Researcher: The starting design is a 70-residue minibinder: GKKKYRIEIEIYFYDEDSPGGPRDGRLVADIIEDVVEDDDGNKERTFTVDILEDMKEFKKLLEIIKKIQQ

Its target is a PA14 domain-containing protein from Thermoprotei: MSESKYVLVRIKRGLINGLKAKYYVLVAEKPVEEQFTNENLRLERIDPQINFVWWDKPAPEIPADFFGVEWEGFLRVTQGGLYRFYLLTDDGAKLWLNDELIIDAWKDQAPTVYHSDLLGLGAGYHKIFVRFYNKFAFGEIILGWIRPDGVAEIIPQENYAIPSDTKIVVEGVPEGYRVEFWSGGKILEAVANKKNKAILDAAKLVKPQDGYFKILTPDGKHVFESPVIRDVWGGDVFQLGEG

Predicted structure:
């Protein structure tokens, strides 16, 4: 029986459970919605979920009064079905899912609970974005859901996902060889460097993609083609070796 | 406190040496590394290994898995 010619090891470091959070300092003299700008950005971090009660400053860099937060990433749904989202907020917040505004709670208010319509979600990744502001004193925001089985919960950290990096690295490729990633067509490519690494610019991947790799010699001769690999994303590392 | 995260590792073997061979590659093992990291940076690592098919090259696969676990 023949032995394997190639071994490919995939390290799925592209997925971090959590949301990318951006914290902004606001001023009272301008409309809140106009102030989520790079000039006002003071802190970027990964938040494990949206479940905060702030009696004072949300972080050392951010004042207790007049701040905003944006969370972005993906909601990983493991069971397809009917979901209803709930959002507790003080002051205002908005929730988008798959670029559609599903909760609009954008106003100055004491802690108030809002619910989305009942939404059908398939298993997989759904883009999620939340924008929040607090003006005076106490701030609070909690995002939860009512699952298809009827259980209400704060959305767990395990159901959030973001890419860990903007690059995909393919190691073990001779210098000068071309690595291509194909998903319905060639969507990424790079040439392997002196360290035998091809570094693919995965910032172009707005979500996990199913696809396969081709490796070619510098003059275009086919060397290797992987099977379809599911959910390839920025931060993934692939290590190619000979059997 | 503590950070909890998961790393999934997939191992593919490719049996053919030439044209058409790469496309006959298969997923042979799936490894889940669960990590709990405390505030001091200490890590507790748990590996769950799933062998996905009958292996003619089982010894080779075990060597790769052992290297990953170190």
């Amino acid at each position: 029986m023949s032995e394997s010619k190639y071994v490919l090891v995939r390290i799925k470091r592209g997925l971090i459970n959590g949301l990318k959070a951006k914290y902004y300092v606001l001023v009272a003299e301008k409309p809140v919605e106009e102030q989520f700008t790079n000039e006002n950005l003071r802190l970027e971090r990964i938040d494990p979920q949206i479940n905060f009660v702030w009696w004072d400053k949300p972080a050392p860099e951010i004042p207790a009064d007049f701040f905003g937060v944006e969370w972005e990433g993906f909601l990983r749904v493991t069971q397809g079905g009917l979901y209803r989202f709930y959002l507790l907020t003080d002051d205002g917040a908005k929730l988008w899912l798959n670029d559609e505004l599903i909760i609009d709670a954008w106003k100055d208010q004491a802690p108030t609970v809002y619910h989305s319509d009942l939404l059908g979600l398939g298993a997989g990744y759904h883009k999620i974005f939340v924008r929040f502001y607090n003006k005076f004193a106490f701030g609070e925001i909690i995002l939860g859901w009512i699952r298809p089985d009827g259980v209400a919960e704060i959305i767990p950290q395990e159901n959030y996902a973001i890419p860990s990096d903007t690059k995909i690295v393919v190691e073990g490729v001779p210098e000068g060889y071309r690595v291509e990633f194909w998903s319905g067509g060639k969507i990424l490519e790079a040439v392997a460097n002196k360290k035998n690494k091809a570094i693919l610019d995965a910032a172009k991947l707005v979500k996990p993609q199913d696809g396969y790799f081709k490796i070619l010699t510098p003059d275009g001769k086919h060397v290797f083609e992987s099977p379809v690999i599911r959910d390839v994303w920025g931060g993934d590392v692939f290590q190619l070796g000979e059997g | 406190g503590k950070k909890k995260y998961r790393i999934e590792i997939e191992i593919y073997f490719y049996d053919e040496d030439s044209p058409g061979g790469p496309r006959d590659g298969r997923l042979v093992a799936d490894i889940i590394e669960d990590v709990v990291e405390d505030d001091d940076g200490n890590k507790e690592r748990t590996f769950t290994v799933d062998i996905l098919e009958d292996m003619k090259e089982f010894k080779k696969l075990l060597e790769i898995i052992k290297k990953i676990q170190q």

How does the binder sit?

Modeller: Its first strand pairs with a target strand, with binder Glu8, Glu10, Tyr12 and Tyr14 making backbone hydrogen bonds along target Lys5 to Lys12. Binder Arg23 forms a salt bridge with target Glu225, and the binder's helix rests against target Val7 and Gly243. All structures and binding changes here are computed predictions, not observations.

Researcher: Binder Phe13 lies against target Ser4 and Val7. Does Phe13Gln weaken or strengthen the grip?

Modeller: It weakens the predicted grip, and the candidate has no reliable pose. In this setting, glutamine may cover target Val7 less well than the ring does. The starting design remains the parent sequence.

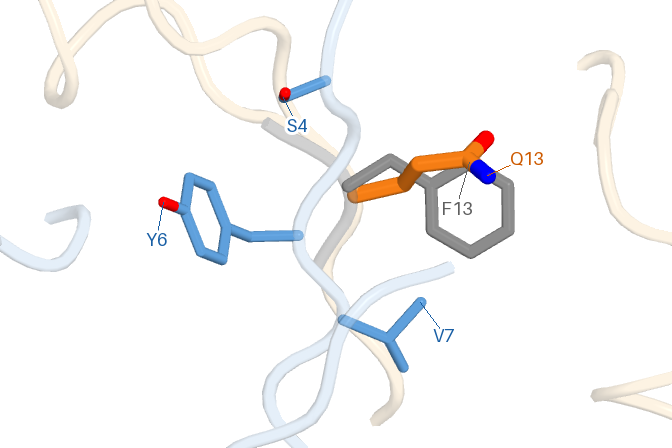
Phe13Gln is shown with the old side chain gray, the new one orange, and target Ser4, Tyr6 and Val7 blue. Each close-up shows one of several predicted models, with close polar atoms joined by dashes; only those that persist from model to model count as bonds in the text.

Researcher: Binder Glu10 pairs with the backbone of target Arg10 and forms salt bridges with target Arg10 and Lys12. Does Glu10Asp enhance affinity over the parent sequence?

Modeller: No, predicted affinity is diminished, and the binder's placement becomes uncertain. Aspartate keeps the charge but is one carbon shorter, so it probably reaches those basic side chains poorly.

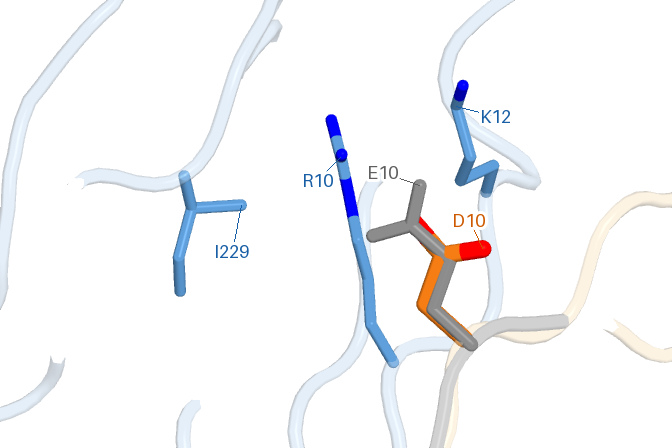
Glu10Asp is overlaid on the parent pose beside target Arg10, Lys12 and Ile229.

Researcher: Comment on whether Glu10Ala, at the same salt-bridging position, favours or disfavours binding.

Modeller: It disfavours binding in the prediction, with no dependable pose. Alanine can still make backbone hydrogen bonds, so the likely cost is the missing charged side chain.

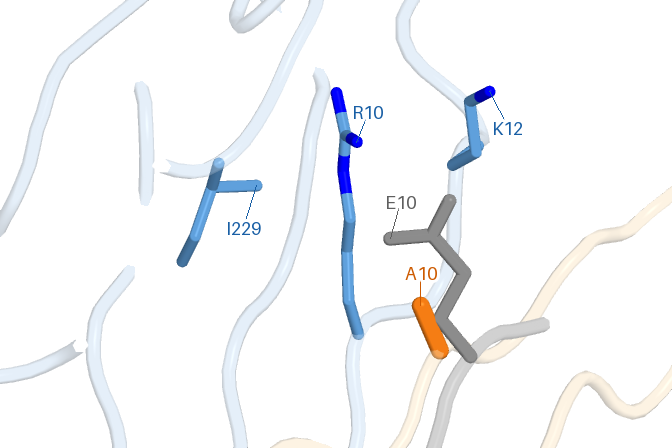
Glu10Ala is superimposed on the parent pose near target Arg10, Lys12 and Ile229.

Researcher: That glutamate also lies along target Arg10. What does Glu10Leu do to the grip?

Modeller: The modelled grip weakens, and no clear arrangement emerges. Hydrophobic bulk apparently cannot replace the charge pairing, so binder Glu10 stays.

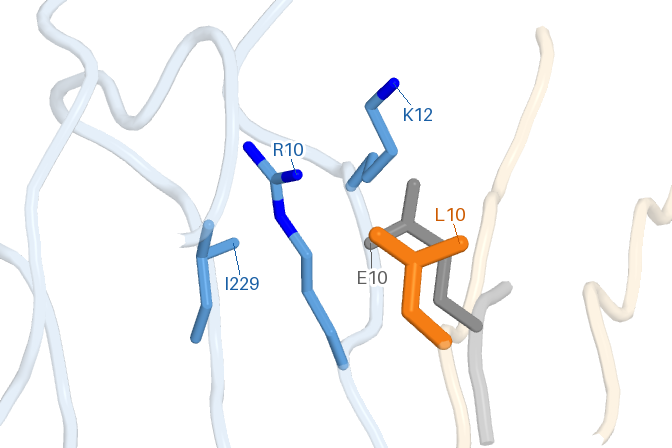
Glu10Leu is placed on the parent pose with target Arg10, Lys12 and Ile229.

Researcher: Binder Gln69, in the helix, has no lasting contact with the target. Does Gln69Leu show enhanced affinity?

Modeller: Yes, predicted affinity is enhanced, and this candidate becomes the parent sequence. Leucine makes no lasting contact either, so the interface doesn't explain the gain. Its preference for helices might help the binder's own fold.

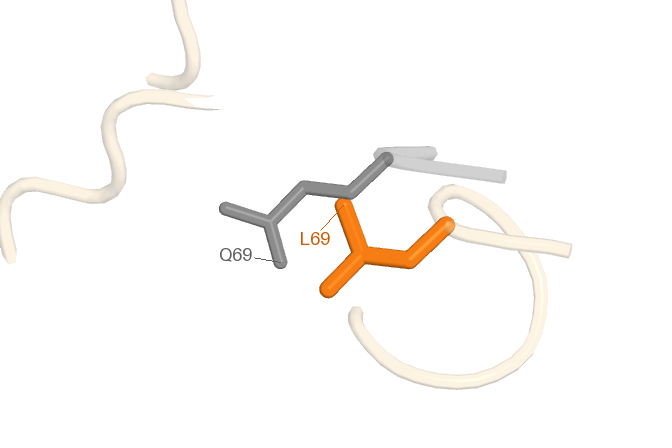
Gln69Leu is shown with no target residue close enough to draw.

Researcher: Binder Tyr12 touches target Leu8, Pro227 and Ile229, while binder Tyr14 lies against target Tyr6 to Leu8, Phe224, Ser226 and Pro227. Do Tyr12Ile and Tyr14Ser together favour binding?

Modeller: They strongly disfavour predicted binding, leaving no trustworthy pose. Removing both rings probably uncovers much of a hydrophobic patch, though this candidate cannot tell us which edit matters more.

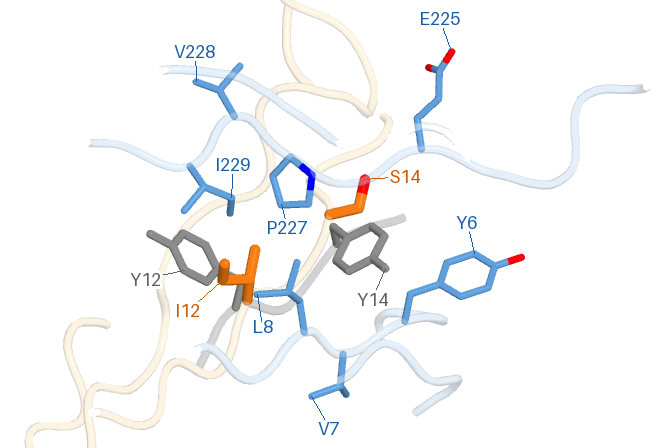
Tyr12Ile and Tyr14Ser are overlaid on the parent pose near target Tyr6, Leu8, Pro227 and Ile229.

Researcher: With Leu69 in the binder, its Glu10 still bridges target Arg10 and Lys12. Does Glu10Asp weaken or strengthen the grip here?

Modeller: It greatly weakens the computed grip, and the pose is again unresolved. Insufficient reach remains the likely reason.

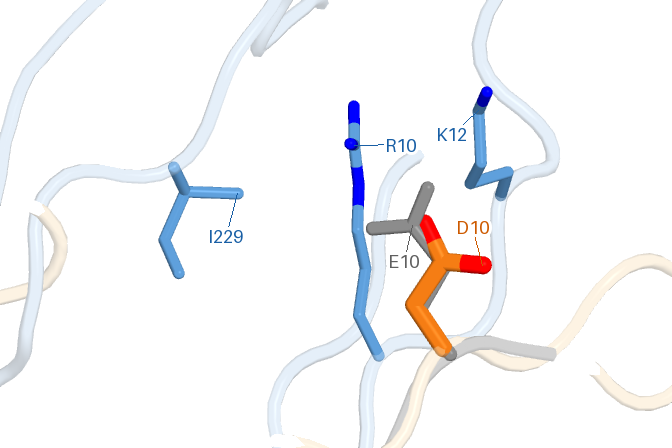
Glu10Asp is laid onto the parent pose alongside target Arg10, Lys12 and Ile229.

Researcher: Binder Lys60, in the helix, hydrogen bonds to the backbone of target Ser4 and touches target Gly243. Does Lys60Glu enhance affinity?

Modeller: No, expected affinity is diminished. Glutamate still touches target Gly243, but the bond to target Ser4 goes, and binder Glu57 loses its hold on that serine too. Glutamate cannot donate a hydrogen bond as lysine does, which may unsettle this corner.

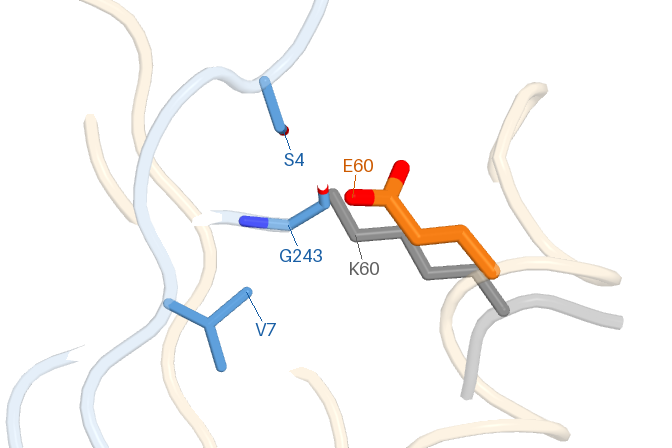
Lys60Glu is shown with target Ser4, Val7 and Gly243.

Researcher: Binder Ile9 only grazes target Val9 and Arg10, and binder Phe58, in a loop, has no persistent target contact. Comment on whether Ile9Tyr with Phe58Asp favours or disfavours binding.

Modeller: The pair favours predicted binding, and both edits join the parent sequence. Binder Tyr9 now rests on target Ile11. Binder Glu16 and Arg23 gain contact with target Phe224 and Val228 respectively, while some contacts with target Ser4 disappear. The larger ring may improve packing, but neither edit can be credited alone.

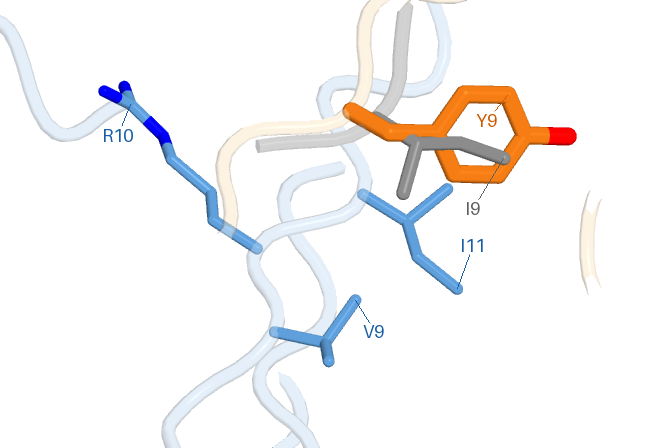
Ile9Tyr is shown beside target Val9, Arg10 and Ile11.

Researcher: Binder Pro22 sits in a loop against target Glu225. Does Pro22Arg weaken or strengthen the grip?

Modeller: Neither, the predicted grip is essentially unchanged, so proline stays. Arginine touches target Glu225 without forming a salt bridge, and binder Arg23 loses contact with target Val228. A second positive charge here seems to add little.

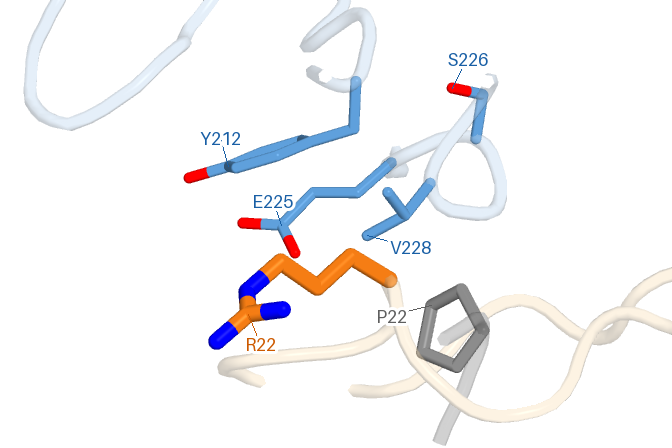
Pro22Arg is shown near target Tyr212, Glu225, Ser226 and Val228.

Researcher: Glu10Tyr with Pro22His replaces the partner of target Arg10 and Lys12 and the proline against target Glu225. Is affinity enhanced?

Modeller: No, computed affinity is sharply diminished, with no settled pose. Given the other edits at binder position 10, lost salt bridges are the likelier cause, although the histidine's effect isn't isolated.

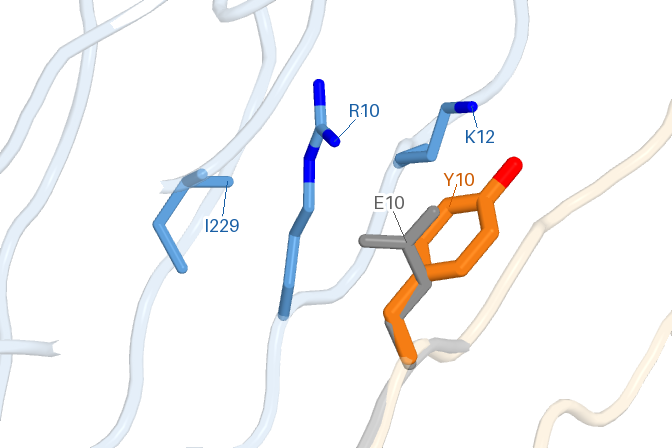
Glu10Tyr is overlaid on the parent pose by target Arg10, Lys12 and Ile229.

Researcher: Does Glu10Trp alone, facing the same basic pair, favour or disfavour binding?

Modeller: It heavily disfavours modelled binding, and the binder cannot be placed reliably. Aromatic rings can stack against arginine, but here that appears to be a poor substitute for a carboxylate.

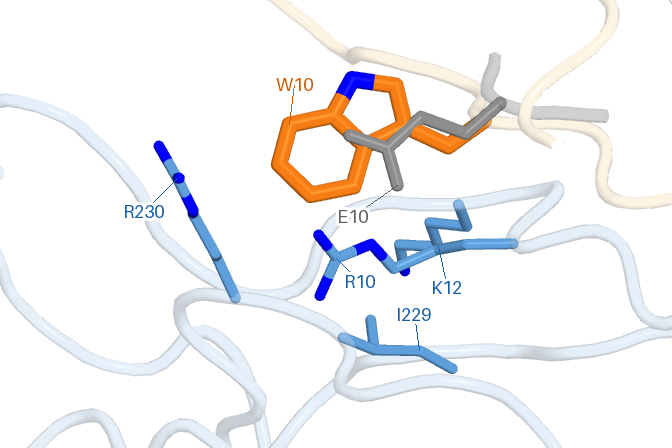
Glu10Trp is shown with target Arg10, Lys12, Ile229 and Arg230.

Researcher: Binder Tyr12 pairs with the backbone of target Leu8 and covers target Leu8, Pro227 and Ile229. How does Tyr12Met affect the grip?

Modeller: It weakens the predicted grip. Methionine only brushes target Leu8 and Arg10, and binder Tyr14 loses its backbone bond to target Lys5. The broad, rigid ring probably seats this stretch of strand better than a flexible chain can.

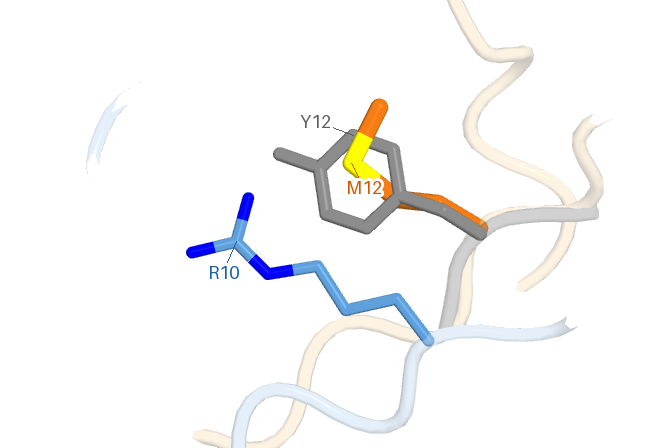
Tyr12Met is shown near target Arg10, with the old binder laid onto the new pose.

Researcher: The binder's own Ile11 rests on target Val9. Does Ile11Tyr show enhanced affinity over the parent sequence?

Modeller: No, predicted affinity is greatly diminished, and no convincing pose remains. Isoleucine is compact and suits a strand, whereas tyrosine may be too large for this space.

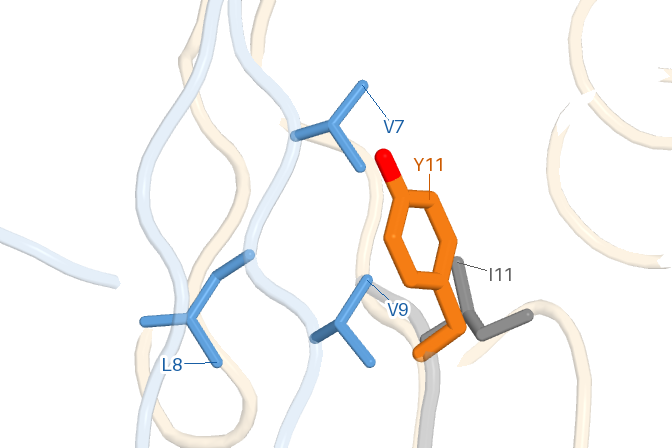
Ile11Tyr is superimposed on the parent pose beside target Val7, Leu8 and Val9.

Researcher: Binder Glu8 makes a backbone bond and a salt bridge with target Lys12. Binder Tyr14 pairs with target Lys5 and Tyr6 and also touches target Val7, Ser226 and Pro227. Does Glu8Pro with Tyr14Arg favour or disfavour binding?

Modeller: It does neither in the prediction, and the pair isn't kept. Proline touches target Ile11 and Lys12 without the former bonds. Arginine forms a salt bridge with target Glu225, bonds to its backbone and touches target Pro227. The new contacts may offset the losses, or both positions may simply be tolerant.

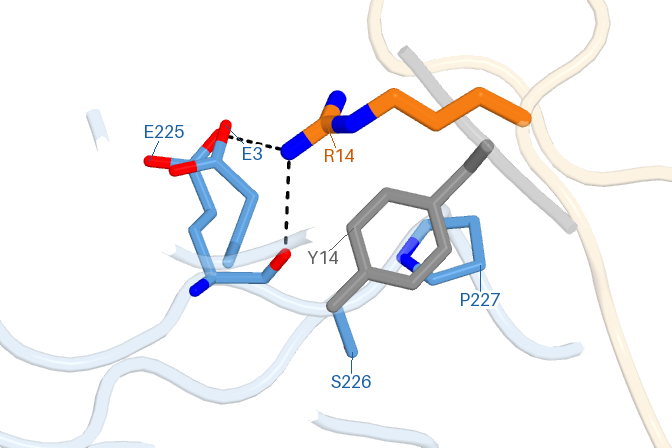
Tyr14Arg is shown with target Glu3, Glu225, Ser226 and Pro227, with the old binder laid onto the new pose.

Researcher: Does Tyr14Asn, replacing that same ring between target Tyr6 and Pro227, weaken or strengthen the grip?

Modeller: Neither, the computed grip is about the same, and tyrosine stays. Asparagine gives up the ring's contacts and bonds to the backbone of target Glu225. A polar contact can apparently stand in here, which suggests that binder Tyr12 is the more important ring.

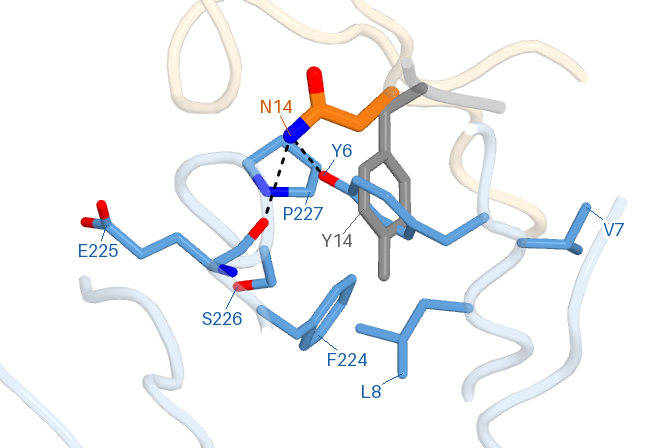
Tyr14Asn is shown among target Tyr6, Leu8, Phe224, Glu225 and Pro227.

Researcher: Binder Phe13 still lies against target Ser4 and Val7. Does Phe13Gln enhance affinity over the present parent sequence?

Modeller: Yes, predicted affinity is enhanced, and the edit is kept. Glutamine touches target Ser4 and hydrogen bonds to target Tyr6. The pose shifts, and binder Glu8 leaves target Lys12 for a backbone bond with target Ile11 and a salt bridge with target Arg13. The same edit fares worse in the starting design, so its benefit probably depends on the intervening edits allowing this arrangement.

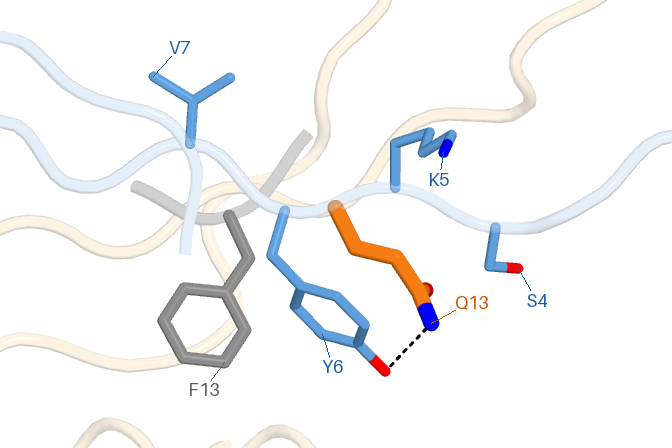
Phe13Gln is shown with target Ser4, Lys5, Tyr6 and Val7.

Researcher: Which design comes out best overall?

Modeller: The one carrying Ile9Tyr, Phe13Gln, Phe58Asp and Gln69Leu, which is predicted to bind far better than the start: GKKKYRIEYEIYQYDEDSPGGPRDGRLVADIIEDVVEDDDGNKERTFTVDILEDMKEDKKLLEIIKKILQ

Its interface is confidently modelled, with the strand pairing moved by about one residue. Binder Glu8, Glu10, Tyr12 and Tyr14 now pair with target Ile11, Val9, Val7 and Lys5 respectively. Binder Tyr9 lies on target Leu8 and Arg10, and binder Asp58 hydrogen bonds to target Tyr6.

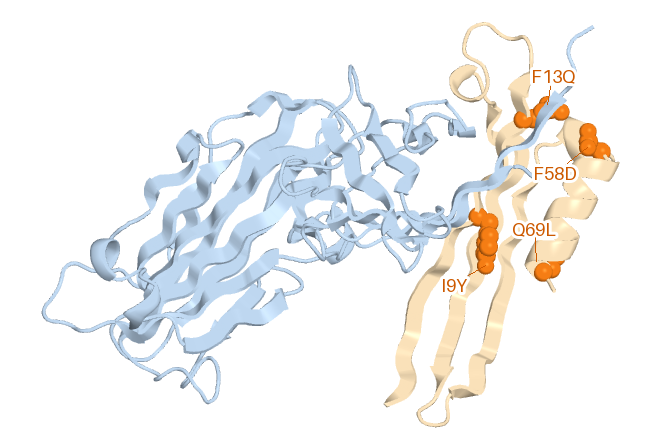
The whole final complex is shown with the target pale blue, the binder pale orange and the side chains that differ from the start as orange spheres.

Researcher: What does this target want from a binder?

Modeller: The predictions favour a strand that pairs with the target's own and presents a long acidic side chain to its basic residues. Binder Glu10 is the clearest case, meeting target Arg10 and Lys12 in the earlier pose and target Arg13 in the final one. They also favour an aromatic ring at binder position 12, against target Pro227, and a compact hydrophobic residue at binder position 11. Binder Tyr9 and Asp58 are supported as a pair, and Leu69 helps without a steady target contact. With those present, glutamine is preferred at binder position 13, where it bonds to target Tyr6.

Binder positions 8, 14 and 22 appear more forgiving, at least before the pose shifts. On evidence from that same earlier pose, the predictions argue against shortening or neutralising binder Glu10, putting a bulky ring at position 11, removing the ring at position 12, or reversing the charge of binder Lys60.